# Side-chain changes in a minibinder against an Aeromonas head decoration protein

This site on the head decoration protein from Aeromonas poses a mixed chemical problem. It consists mostly of glycine-rich loops, in which a few hydrophobic side chains lie beside acidic ones. A binder has to cover the nonpolar surface while leaving the neighbouring carboxylates and backbone groups either paired or open to water.

Target sequence: MTQFSRKAELRLSSIVAAGHPPIIHSIALKAGWAGIEAGVPLHVTTDGADLWDGEASVPVTPGVDAAPATVALPMMGIALNTPQAGDGSVLALLHGCYRADAVTVGGQGLTQAQALTLMAAGLYPEDSWGG

Starting binder, 91 residues: MVKALVANARVLKRRDPSAGELYNAAIGIKMTFRDAYGDEEKAERVKNIKARIREKGSFSEEDKKELYNLLQELINAYRDVIKKYYPNFFN

Computed backbone of the complex, before any changes:
């Protein structure tokens, strides 16, 4: 835990990895959502962004008797700053490569299933060597 | 996991955590119960608290207290490992 919360600190170079041009946008936050930290994956919904809870949501192929489900893949991003109380938005990586060791869910590193879910949303991990 | 437990304890001790901070703590607590501690019933209790926070964008003091009590169970279970990496945590 940091001794000081830095207002709107941008963590672009420590989170975004080289490899593909990134797609980065300012995304509206759901009302009351402060305390998102740079490096956390987000769900982006019509009501704004909130934290992704780490549950895989990639559709599975239905079995023989299953009707095709209408399962929308969630729009996802990775927070690139830590918004302060009263901020209505967060800067997010929506597509591109991220440093694998810079992204956490619930304070823990990504599982393989979580990383695959992010890949389905266009977010690709890279190893952070030397840094 | 130990770093997350310590960070989550600090959030839950604060008087004024945001809904987002509490939700992130709940994510980590649920994952630890399910994946490390091996208690699905308690993971489900945390999941239900998480769902209420997400739906409302706010939290009750009762739910915050329940999260704190559940986290204390994890802290007690992992006390020796926490002491190894955070020797002053229990002082």

All structures and binding effects described here are computed predictions, not measurements.

In the starting model, binder helix 2 lies across target W33, L51, D53 and the stretch from V105 to Q108. Basic residues on helices 2 and 3 pair with target D50, D53 and E55. Each mutant is made from, and compared with, the best design so far, called the incumbent.

## I27V

The sequence containing I27V is predicted to bind the target more loosely. Binder I27, in helix 2, rests against target D53, V105 and G106, whereas the mutant has no reliable bound arrangement. Valine keeps the branching but is one carbon smaller, which suggests that this contact needs the reach of isoleucine.

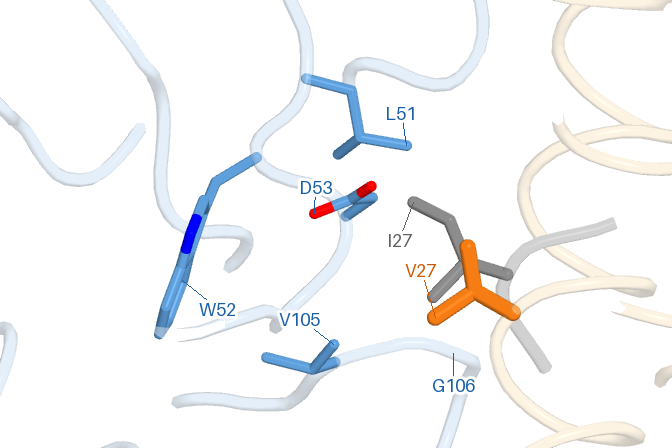
I27V near target L51, D53, V105 and G106, with the old side chain gray, the new one orange and target residues blue. Only one of the repeated predictions is pictured each time, with dashes for its possible hydrogen bonds; the discussion ignores those that don't recur across predictions.

## S18R+T32A

S18R+T32A gives a far looser predicted binder than the incumbent. Binder loop residue S18 hydrogen-bonds to the backbone of target A34, and T32 in helix 2 bonds to target Q108. Both hydroxyl groups are removed and the mutant cannot be placed with confidence, but this pair does not separate the two effects.

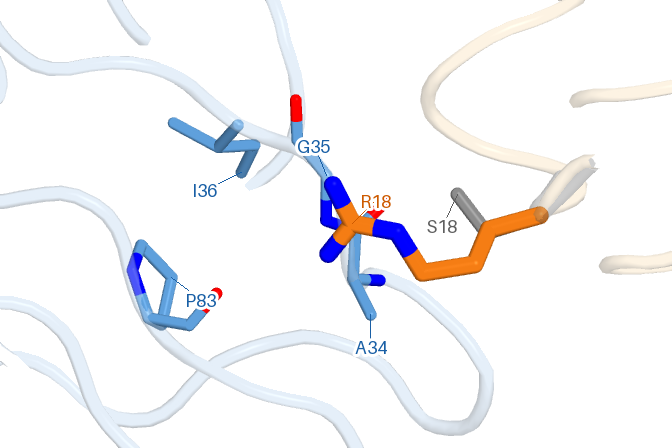
S18R near target A34, G35, I36 and P83, with the mutant overlaid on the earlier pose.

## S18L

Relative to the incumbent, S18L sharply lowers predicted affinity. Leucine cannot reproduce the side-chain hydrogen bond to target A34, and no dependable complex emerges. A small polar residue seems better suited to lying this close to the target backbone.

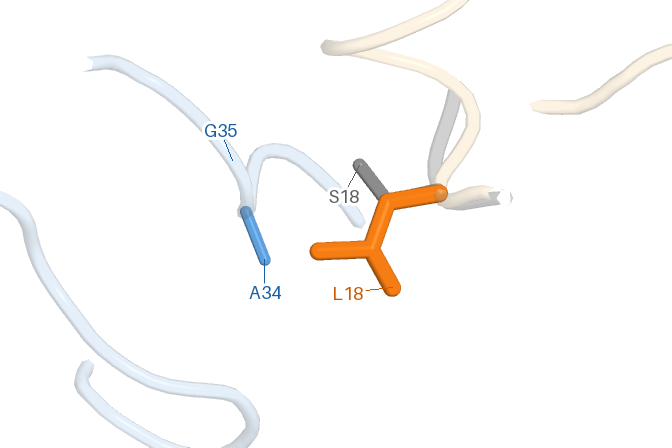
S18L beside target A34 and G35, with the mutant superimposed on the earlier pose.

## A19K+F59Y

The sequence containing A19K+F59Y is modelled to bind more tightly and becomes the incumbent. In helix 2, A19 only grazes target G32, while K19 lies against target W33, plausibly through its methylene chain. Binder loop position 59 makes no lasting contact before or after.

The interface also shifts. Binder A4 and G28 engage target Q108, and N24 meets target G106. Binder S18 and E21 lose their packing against target A34 and G35, and R54 loses its hydrogen bond to target H43. K19 is the more direct explanation, although neither change is tested alone.

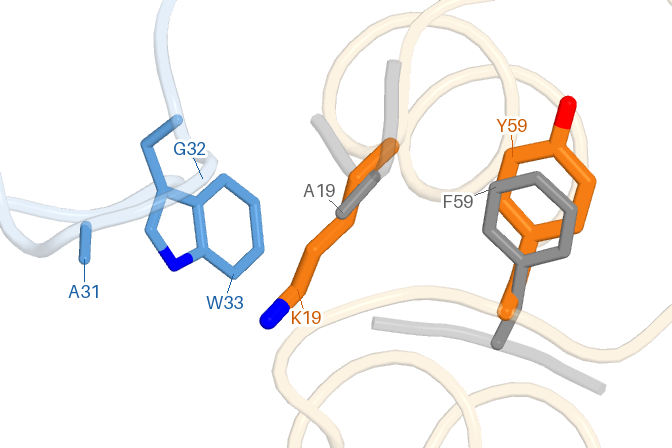
A19K+F59Y, with target A31, G32 and W33.

## S18R

S18R on its own yields a much looser predicted binder. In the incumbent, S18 only brushes target A34 and G35, and arginine finds no stable partner there. Binder K19 and Y23 both lose target W33, and Y23 also loses target D53, although binder K30 gains a bond to the D53 backbone. As with leucine, extra bulk here probably disturbs the fit.

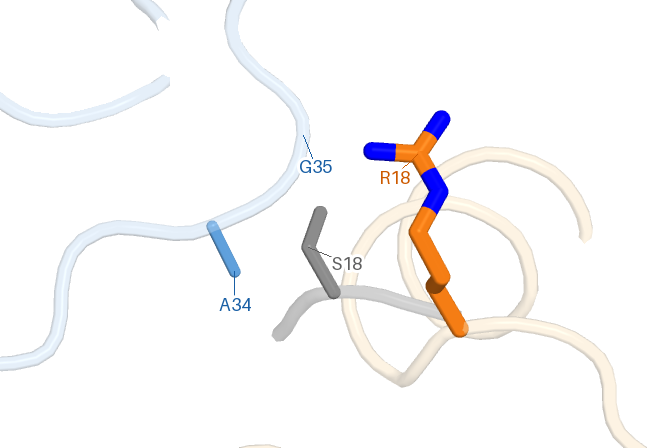
S18R next to target A34 and G35.

## K19E

With the incumbent as the baseline, K19E greatly lowers computed affinity. The lysine that rests on target W33 is replaced, and the binding mode becomes uncertain. Glutamate offers less hydrocarbon to the indole ring and brings a negative charge toward an already acidic site, either of which may contribute.

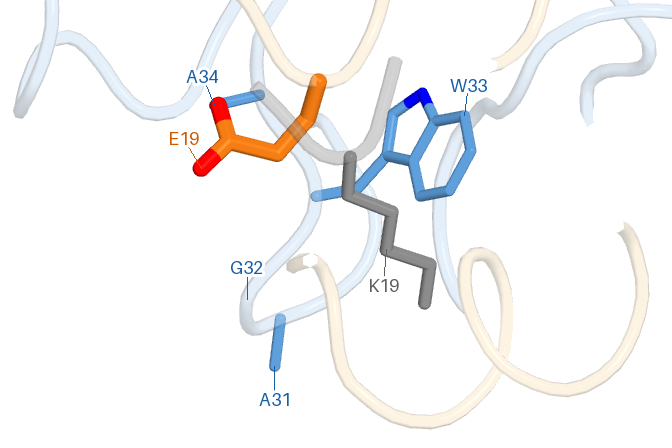
K19E with target A31, G32, W33 and A34.

## I27K

The I27K mutant is expected to bind far more loosely. Binder I27 now sits among target L51, D53, V105 and G106, and lysine gives no trustworthy complex. Although the aspartate is a possible partner, the likely cost of burying a charge, together with the valine result, points to a need for a well-fitted hydrophobic residue.

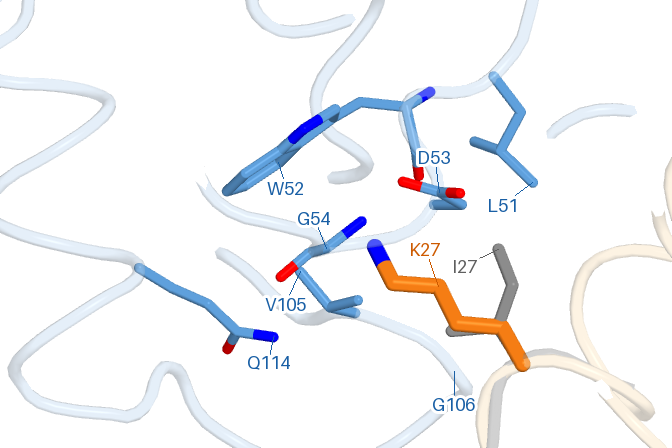
I27K overlaid on the earlier pose, among target residues including L51, D53, V105 and G106.

## N24Y+R54W

N24Y+R54W produces a far looser binder in the prediction. In helix 2, N24 touches target L51 and G106 and hydrogen-bonds to the G106 backbone. In helix 3, R54 forms a salt bridge with target D50 and bonds to the L51 backbone. The mutant has no well-defined placement. Removing the like-charge approach of R54 to target K30 apparently fails to offset the exchange of two polar contacts for bulky rings, though the share of each change is unknown.

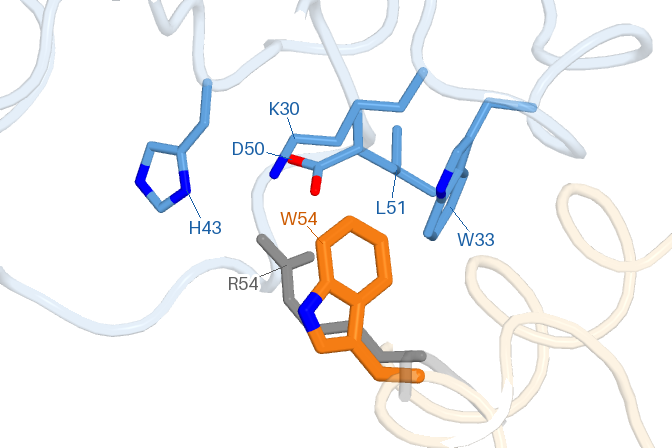
R54W laid onto the earlier pose, with target K30, W33, H43, D50 and L51.

## Y23L+N24Y

Against the incumbent, Y23L+N24Y strongly reduces predicted affinity. Binder Y23 in helix 2 spans target W33, L51 and D53, a surface that leucine may be too small to cover. No reliable complex is obtained. Both mutants carrying N24Y fare poorly, which casts suspicion on that change without isolating it.

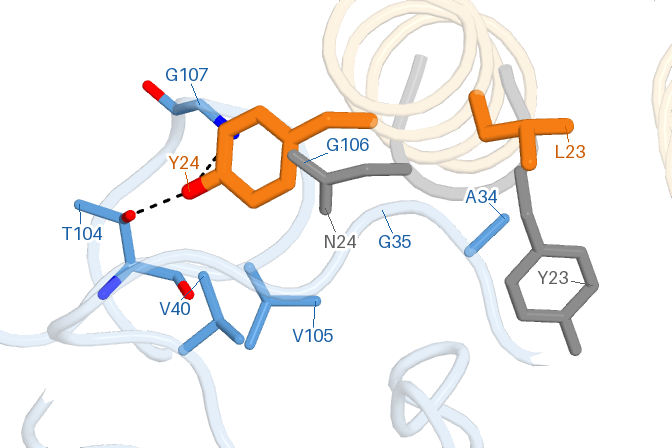
Y23L+N24Y, with target residues including A34, G35, V105 and G106.

## G28Y

The sequence containing G28Y is computed to bind more loosely. The backbone of G28, in helix 2, hydrogen-bonds to target Q108. Tyrosine instead presses against target G106 and Q108, and binder K50 gains a bond to the backbone of target D53. However, binder A4 loses Q108, and M31 loses both target V105 and Q108. The ring appears to displace more useful packing than it adds.

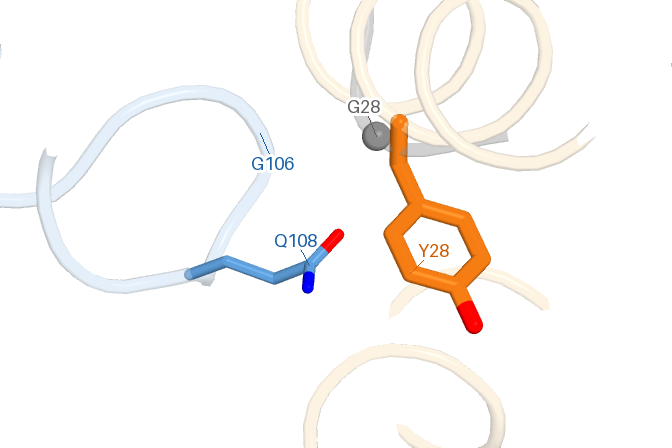
G28Y beside target G106 and Q108.

## E21L

E21L makes a much looser predicted binder than the incumbent. E21, in helix 2, has only marginal contact with target G35, yet the mutant cannot be positioned reliably. The contacts do not explain a loss of this size.

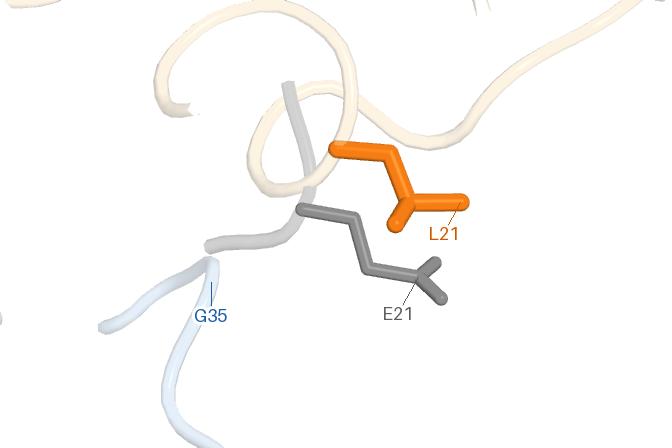
E21L near target G35.

## K30I

K30I keeps predicted affinity near the baseline and is not retained. Binder K30, in helix 2, forms a salt bridge with target E55, while isoleucine makes no persistent contact. This lysine pairing seems to contribute little, perhaps because binder R34 can also pair with that glutamate.

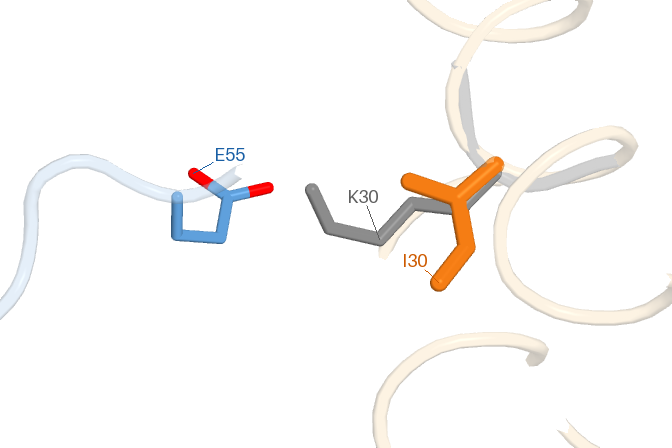
K30I with target E55.

## K19T

The sequence containing K19T is predicted to bind far more loosely. Where lysine lies against target W33, threonine leaves the complex poorly defined. Its short, β-branched side chain probably cannot cover the ring, and it is also less favourable in a helix.

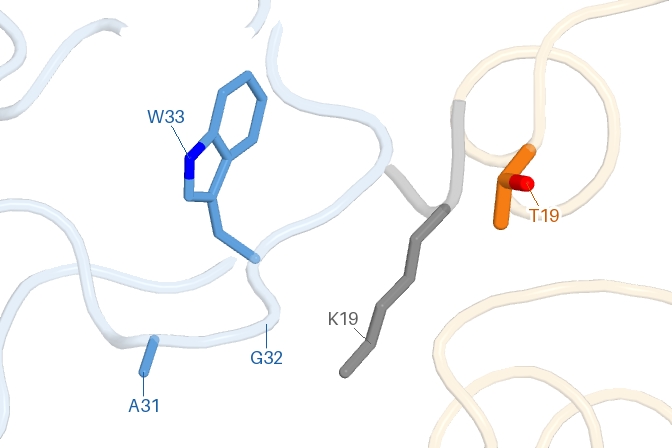
K19T near target A31, G32 and W33.

## Y85E

Y85E gives about as tight a modelled binder as the incumbent, which stays in place. Position 85, in helix 4, has no sustained target contact with either side chain. Packing between binder N24 and target G106 is lost, with little apparent cost.

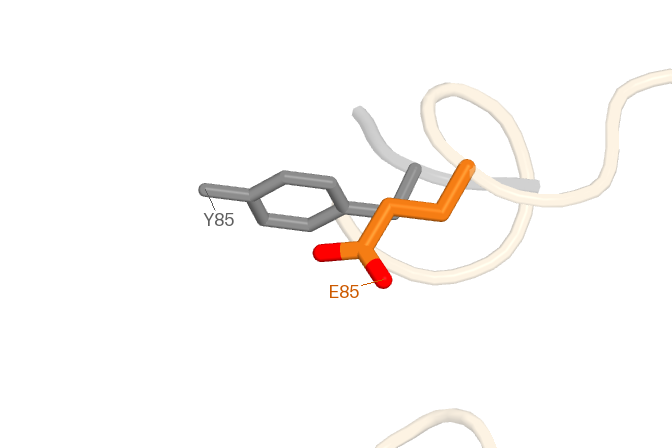
Y85E, with no target residue close enough to be drawn.

## K19L

With the incumbent as the baseline, K19L raises predicted affinity and is carried forward. Leucine keeps the contact with target W33 and adds target G32. Nearby, binder S18 regains its packing against target A34, and binder G20 forms a backbone-to-backbone hydrogen bond with the same residue. Binder K30 also settles against target E55. The result suggests that the useful part of lysine is its hydrocarbon, and that leucine lets the start of helix 2 sit more snugly.

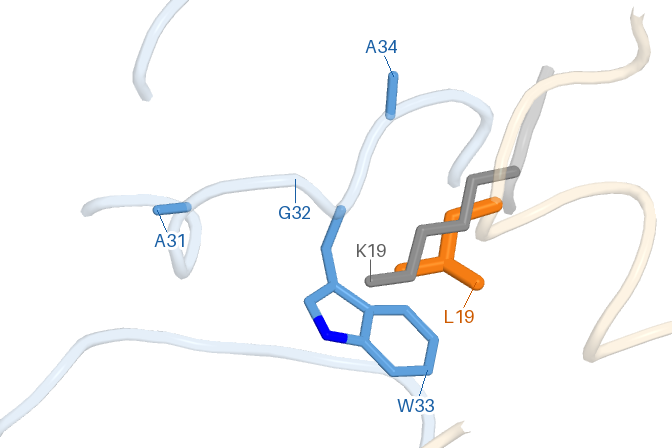
K19L with target A31, G32, W33 and A34.

## K65Q

The K65Q mutant is expected to bind with essentially unchanged tightness and is not kept. Neither lysine nor glutamine at this helix 4 position holds a contact with the target, consistent with the neutral result.

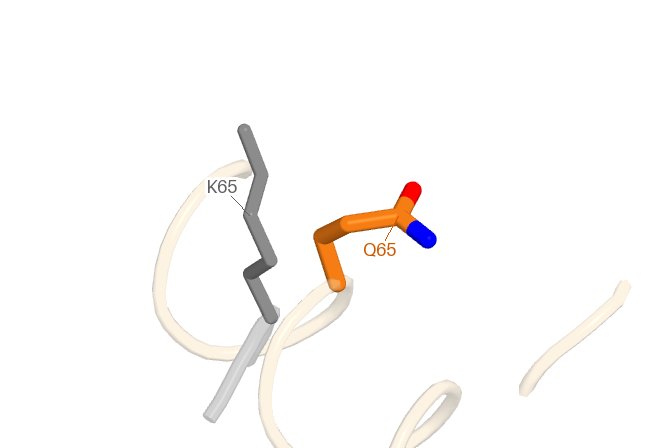
K65Q, with no target residue near enough to show.

## L19Y

L19Y results in a far looser computed binder. Tyrosine still meets target W33 but gives up target G32. Binder K30 loses its packing against target E55, and K50 loses both its salt bridge to E55 and its bond to the backbone of target D53. Binder E21 also comes close to the like charge of target E37. The larger ring probably shifts the binder, so position 19 appears to have an upper size limit.

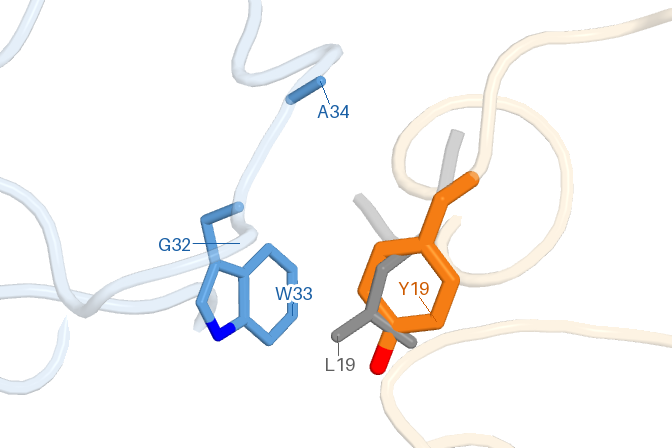
L19Y beside target G32, W33 and A34.

## K30R

Relative to the incumbent, K30R raises predicted affinity and is retained. Arginine, like lysine, lies against target E55 and forms a salt bridge with it, so the contacts alone do not account for the gain. Its broad guanidinium group may pair with the carboxylate in a better geometry, which could explain why arginine helps where lysine and isoleucine perform alike.

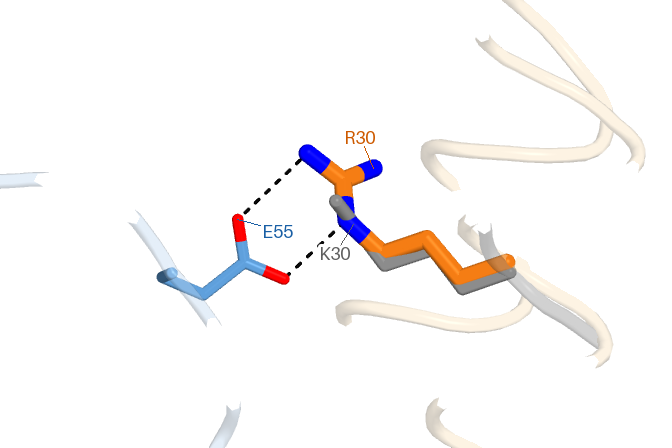
K30R with target E55.

## A19L+K30R+F59Y

The best design overall carries A19L+K30R+F59Y, with position 19 reached by way of lysine. It is predicted to bind far more tightly than the starting design, and its interface is modelled with confidence.

Final sequence: MVKALVANARVLKRRDPSLGELYNAAIGIRMTFRDAYGDEEKAERVKNIKARIREKGSYSEEDKKELYNLLQELINAYRDVIKKYYPNFFN

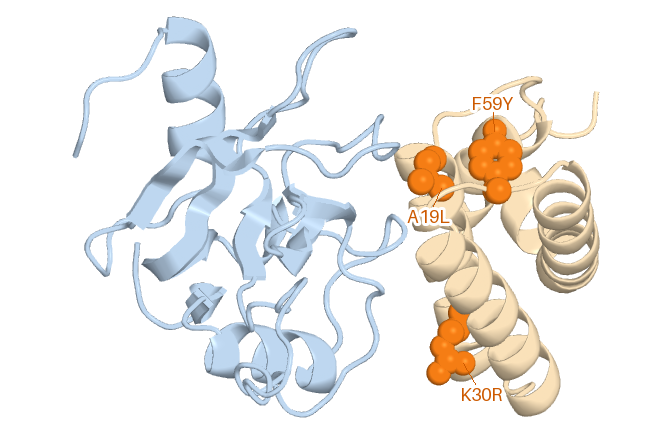
The final complex, with the target pale blue, the binder pale orange and the side chains of A19L+K30R+F59Y as orange spheres.

## What the predictions favour

Binder helix 2 carries most of the interface. The predictions favour a medium-sized aliphatic residue at position 19, with leucine against target G32 and W33, and isoleucine at position 27 against target D53, V105 and G106. Binder Y23 and M31 extend this packing, although neither is changed alone.

Where the binder meets the target loops, small residues are preferred: S18 at target A34 and G28 at target Q108. Binder G20, N24 and T32 add hydrogen bonds whose individual value is untested. At the acidic edge, arginine is the best residue tried at binder position 30, joining R34, K47 and K50 around target E55, while binder R54 pairs with target D50.

The predictions argue against bulk at binder positions 18 and 28, valine or lysine at 27, glutamate, threonine or tyrosine at 19, leucine at 21, and both combinations containing N24Y. The helix 4 changes make little difference. Overall, the models favour hydrophobic side chains sized to fit, small residues along the target loops, and basic groups facing the carboxylates.